The starting design is a 112-residue nanobody (VHH) paired with the fibronectin type-III domain of mouse ephrin type-B receptor 2, and it has no reliably predicted position on that target. All structures and changes in binding described here come from computation, and none has been measured in the laboratory.

Target sequence: APSAVSIMHQVSRTVDSITLSWSQPDQPNGVILDYELQYYEKELSEYNATAIKSPTNTVTVQGLKAGAIYVFQVRARTVAGYGRYSGKMYFQTMTE

Starting nanobody: EVQLVESGGGLVQAGGSLRLSCVASGITVETGNLAWYRQPPGNERDWVATIILDVMDEADSVKGRFTVSRDNAKNTLYLQMNSLEPEDTATYYCWDNYNRIWGQGTLVTVSS

Residues are numbered sequentially along each chain, without an antibody numbering scheme. All mutations are in the nanobody, and each mutant is compared with the parent sequence, meaning the best design up to that point.

The first mutant, N33Y+T50P+R100T, changes a residue in each of CDR1, CDR2 and CDR3, none of which has a known partner on the target. Predicted binding is weaker. The mutant also lacks a dependable placement, so contacts cannot explain the loss, and the three mutations cannot be judged separately.

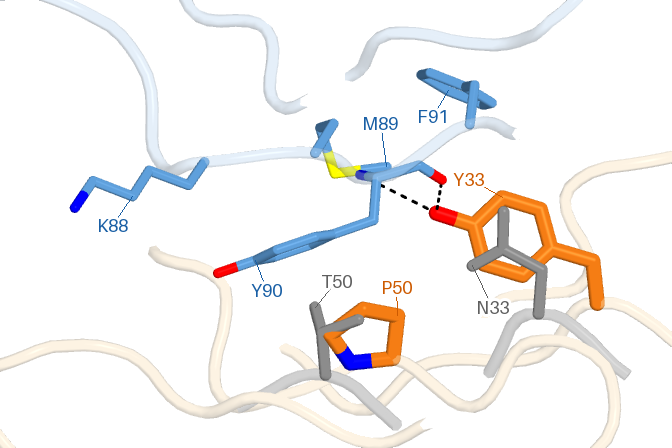
N33Y and T50P near target K88, M89, Y90 and F91, with old side chains in gray, new ones in orange and target residues in blue. Dashes in these pictures mark polar contacts in a single prediction; the description keeps to bonds found in a majority of the models.

Y98S replaces a large aromatic residue in CDR3, whose contacts are likewise undefined, with a small polar one. The mutant is expected to be a weaker binder. Its position on the target remains uncertain, which leaves no structural basis for the result.

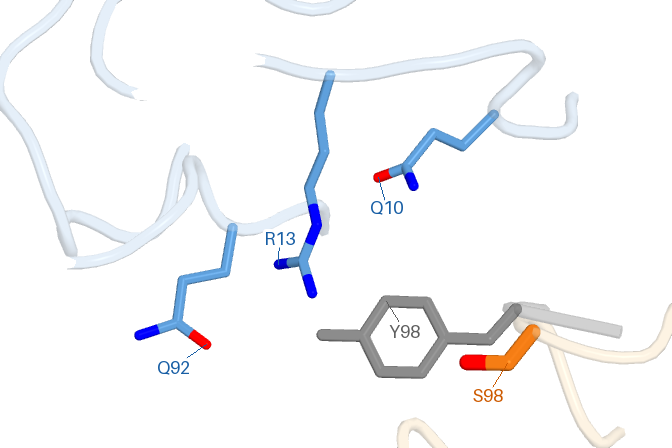
Y98S shown with target Q10, R13 and Q92.

In CDR2, I52W puts the largest aromatic side chain in place of an isoleucine with no established contacts. Predicted affinity decreases. The nanobody still does not settle on a site, so added hydrophobic bulk at this position appears insufficient to anchor it.

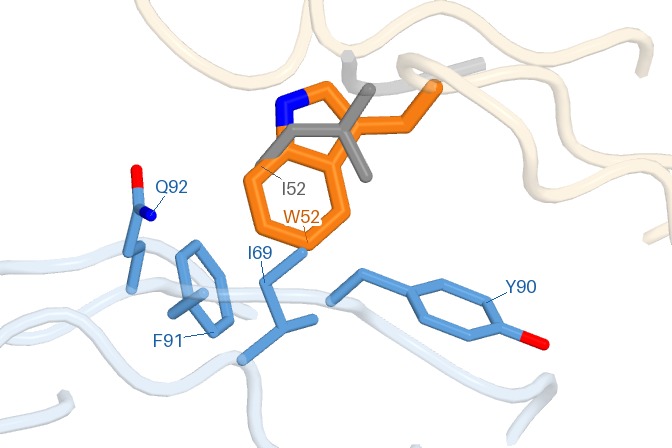
I52W shown with target I69, Y90, F91 and Q92.

L53T+D57N+N97R removes a hydrophobic side chain and a negative charge from CDR2 and adds a positive charge to CDR3. None of the old residues can yet be assigned a partner. The combination is predicted to impair binding. The complex is again unresolved and offers no explanation, so the starting design remains the parent sequence.

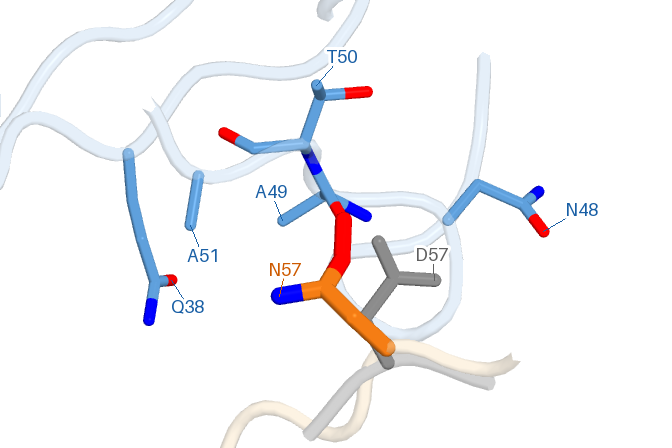
D57N, with the old binder laid onto the new pose, shown with target Q38, N48, A49, T50 and A51.

I52F exchanges the same CDR2 isoleucine, still without defined contacts, for phenylalanine. Predicted binding is much stronger. The nanobody now adopts a well-defined position, with F52 lying against target Y90, F91 and Q92 along a strand. A flat, nonpolar ring probably covers this partly aromatic surface better than branched isoleucine does. Since tryptophan brings no such benefit, ring size and shape seem to matter as well. I52F is carried forward.

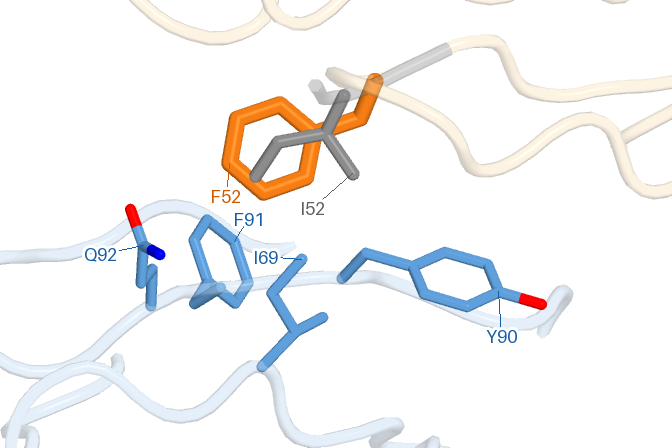
I52F alongside target I69, Y90, F91 and Q92.

R100P alters a CDR3 arginine that rests against target H9 and forms a hydrogen bond with it. Predicted affinity falls. Proline keeps the contact but not the bond. Nanobody N97 also loses its hydrogen bond to the backbone of target M8, while nanobody Y98 comes to lie against target Q10. The short, rigid proline may reshape the loop and serve H9 less well than the long arginine. The mutation is dropped.

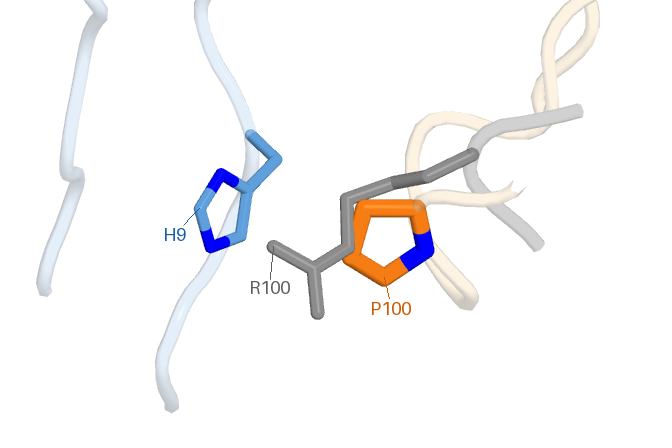
R100P shown with target H9.

L53A shortens the CDR2 leucine that sits against target I69. This mutant is expected to bind more weakly than the parent sequence. Alanine only grazes I69, which suggests that the longer leucine supplies useful hydrophobic contact beside F52. L53 is retained.

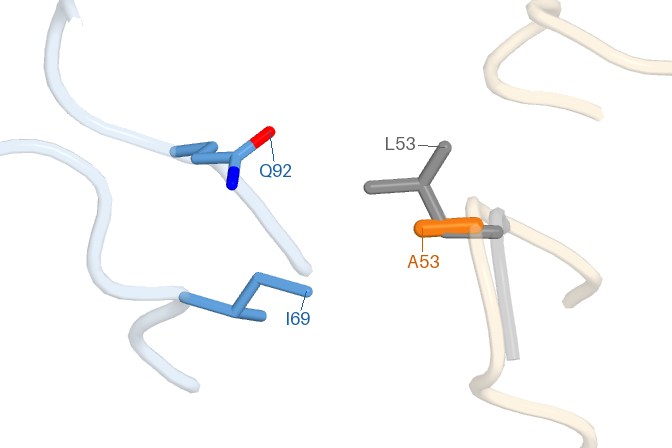
L53A shown with target I69 and Q92.

M56E introduces a negative charge at a CDR2 methionine that has no persistent contact with the target. The change is predicted to improve binding. Glutamate makes no lasting contact either, and nanobody framework residue E44 loses its contact with target S3, so the contacts do not account for the gain. A longer-range attraction to the target's lysines is one possibility. M56E joins I52F in the parent sequence.

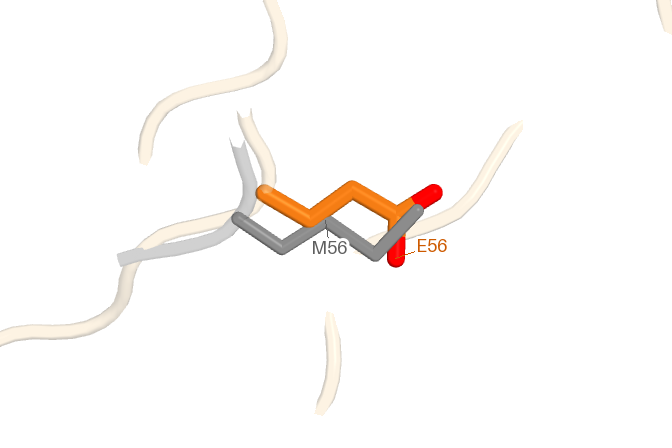
Close-up of M56E, with no target residue near enough to be drawn.

T50V swaps a hydroxyl for a methyl group on a CDR2 residue that lies against target Y90. Predicted affinity increases. Valine keeps this contact, and nanobody D57 gains a salt bridge to target K88. Threonine and valine are nearly the same shape, so the benefit plausibly comes from a more nonpolar surface against the tyrosine ring, together with the new charge pair nearby. T50V is kept.

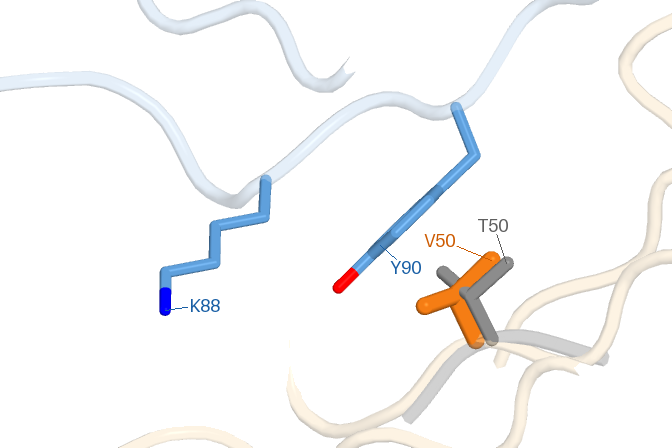
T50V shown with target K88 and Y90.

D57N, now on its own, neutralizes the CDR2 aspartate that forms the salt bridge to target K88 and both touches and hydrogen-bonds to target Y90. Predicted binding is much weaker. Asparagine preserves the hydrogen bond but loses the salt bridge and the close fit against Y90. Because the two side chains are so similar in size, the negative charge is the likely source of the difference. D57 stays.

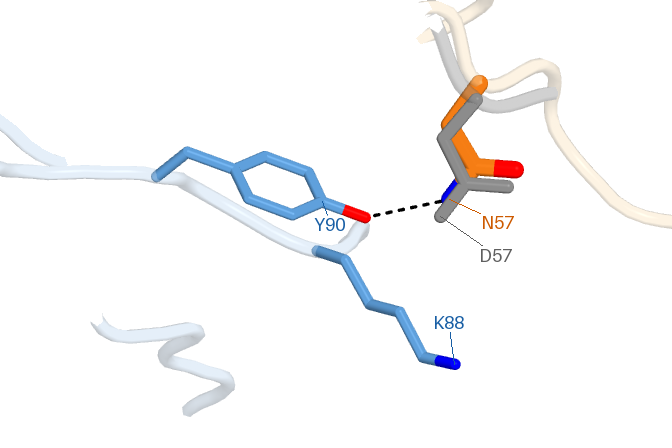
D57N shown with target K88 and Y90.

W95Q replaces the tryptophan at the base of CDR3, which rests on target I7. The result is expected to be a weaker binder. Glutamine only brushes target S6 and I7, and nanobody N97 loses contact with target F91. New contacts form between nanobody E44 and target S3 and between nanobody R100 and target I7, but they apparently do not compensate. The broad indole ring probably covers the hydrophobic isoleucine in a way that a slim polar side chain cannot, and it is retained.

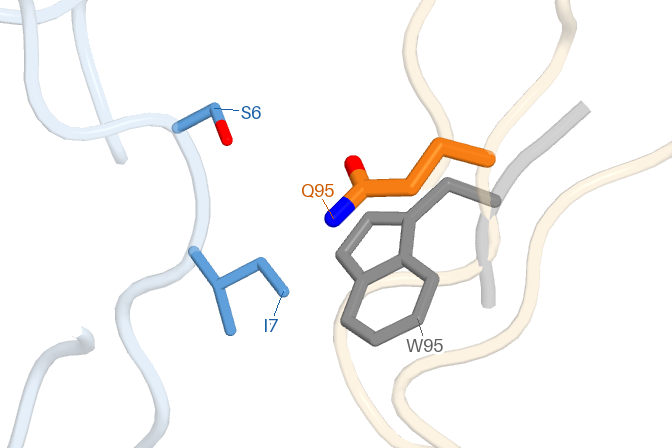
W95Q shown with target S6 and I7.

V50T+E56R+Y98N restores threonine against target Y90, reverses the charge at position 56 and shrinks the CDR3 tyrosine. Of the old residues, only V50 is consistently in contact with the target. Predicted affinity drops sharply. Nanobody T50 still meets Y90, and R56 and N98 find no regular partner. Nanobody F52 loses a contact it has in the parent sequence with target I69, while nanobody E44 gains one with target S3. The loss is consistent with undoing the earlier gains at positions 50 and 56, although the share of each mutation is unknown. None is adopted.

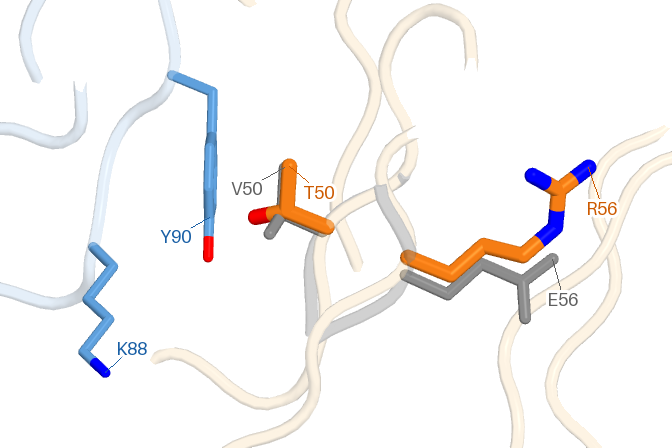
V50T and E56R shown with target K88 and Y90.

L53Y+W95M+N97R changes three interface residues. L53 touches target I69, W95 touches target I7, and N97 lies against target F91 while hydrogen-bonding to the backbone of target M8. The mutant is expected to be a far weaker binder. It can no longer be placed reliably on the target, so its new contacts are unknown. Disturbing the CDR2 and CDR3 contacts together may be more than the interface tolerates, but no single mutation can be blamed. The parent sequence is unchanged.

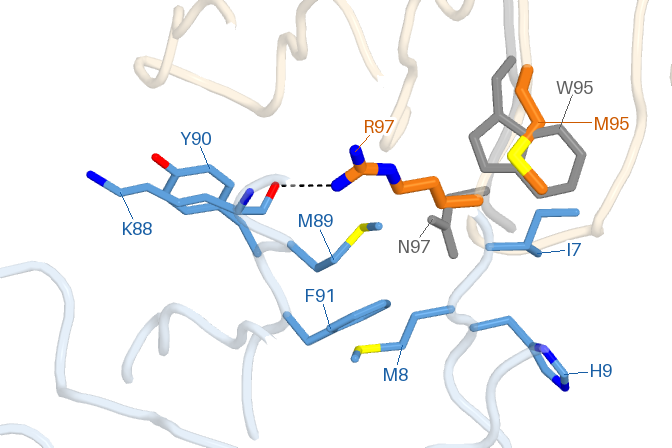
N97R and W95M shown with target I7, M8, H9, K88, M89, Y90 and F91.

L53H puts a polar ring in place of the leucine next to target I69. This is predicted to impair binding severely. Histidine loses the contact with I69 and makes only a glancing one with target Q92. As with alanine, the likely cost is the loss of aliphatic contact, here perhaps compounded by a ring that fits the space poorly. Leucine is kept.

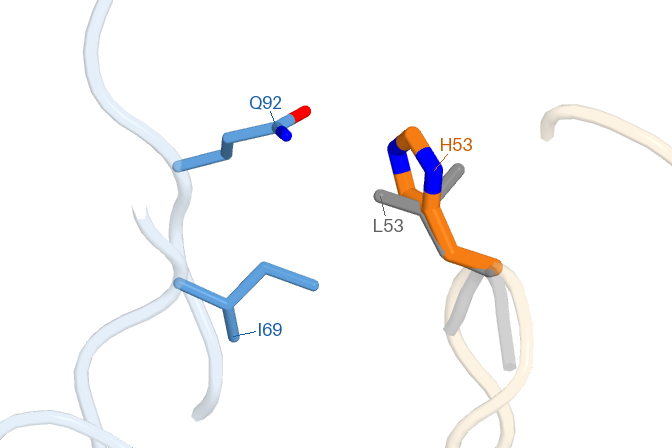
L53H shown with target I69 and Q92.

I51V+N97T+Y98D combines a small trim in CDR2 with two changes in CDR3. I51 and Y98 have no stable target contacts, whereas N97 touches target F91 and hydrogen-bonds to the backbone of target M8. Predicted binding is stronger. T97 stays against F91 without the hydrogen bond, V51 and D98 have no regular partner, and nanobody D54 gains a salt bridge to target K42. That bridge could reflect a small shift of CDR2 and may contribute to the gain, but no mutation can be credited individually. All three enter the parent sequence.

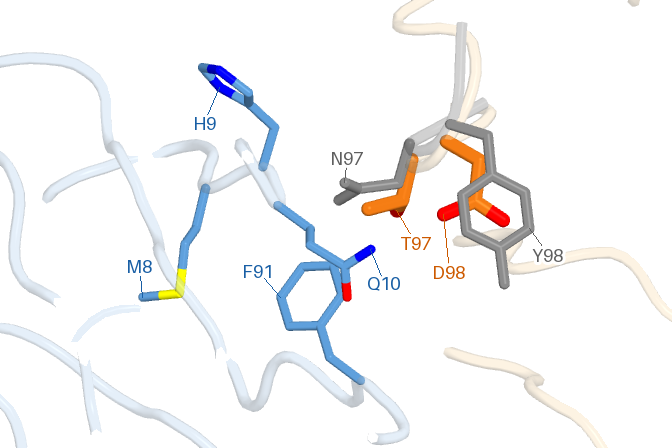
N97T and Y98D shown with target M8, H9, Q10 and F91.

R100E reverses the charge of the CDR3 arginine, which in the current parent sequence rests against target H9 without a hydrogen bond. Predicted affinity decreases. Glutamate keeps the contact and even adds a hydrogen bond to H9, so the contacts do not explain the loss. Taken with the proline mutant, this suggests that arginine's length or positive charge matters more than a hydrogen bond as such. R100 is retained.

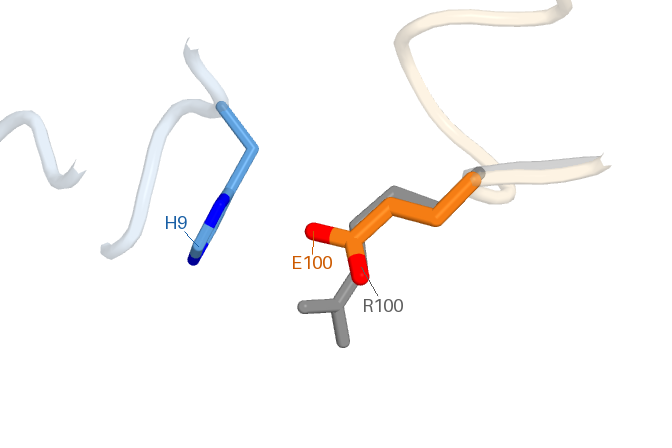
R100E shown with target H9.

L53D places a carboxylate where leucine meets target I69, directly beside nanobody D54. Binding is predicted to be weaker. D53 still touches I69 and forms a salt bridge with target K42, and nanobody D54 is no longer close to the like-charged target E43. However, nanobody F52 loses its contacts with target F91 and Q92. The improved charge pairing seems not to repay this disturbance of the aromatic anchor, and the mutation is not adopted.

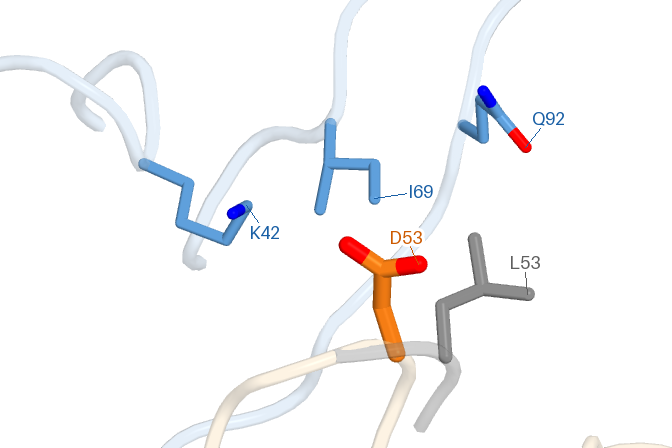
L53D shown with target K42, I69 and Q92.

The best design overall is T50V+I51V+I52F+M56E+N97T+Y98D. Its predicted binding is much stronger than that of the starting design, and its interface is modelled with confidence.

Final nanobody: EVQLVESGGGLVQAGGSLRLSCVASGITVETGNLAWYRQPPGNERDWVAVVFLDVEDEADSVKGRFTVSRDNAKNTLYLQMNSLEPEDTATYYCWDTDNRIWGQGTLVTVSS

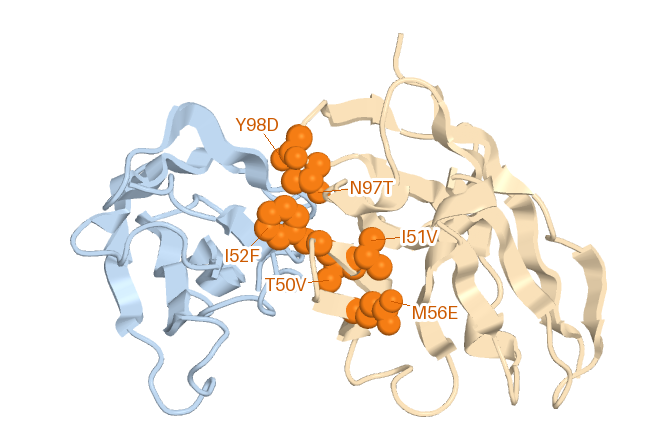
The whole final complex, with the target in pale blue, the binder in pale orange and side chains that differ from the start as orange spheres.

For this target, the predictions favor a binder that covers the strand surface formed by target I69, Y90, F91 and Q92 with well-fitted nonpolar side chains. In the nanobody, that means phenylalanine at position 52, valine at 50 against Y90, and leucine at 53 against I69. CDR3 extends the interface, with a large aromatic residue at 95 on target I7, arginine at 100 on target H9, and the compact T97 on target F91, though the last is not tested alone.

Around this core, the predictions favor acidic residues facing the target's basic ones. The clearest case is nanobody D57 with target K88. The final model also pairs nanobody D54 with target K42, despite the nearby target E43, and framework E44 and D46 with target R84. Glutamate is preferred to methionine at position 56 even without direct contact. Nanobody N33 and Y37 hydrogen-bond to the target backbone at Y90 and S6, and nanobody V55, W47 and W102 add further surface contact, but none of these roles is isolated by a mutant.

The changes predicted to be unfavorable are tryptophan at 52, small, polar or charged residues at 53, loss of the charge at 57, glutamine at 95, and proline or glutamate at 100. A new hydrogen bond or salt bridge does not by itself ensure stronger predicted binding, particularly if it draws F52 away from its contacts.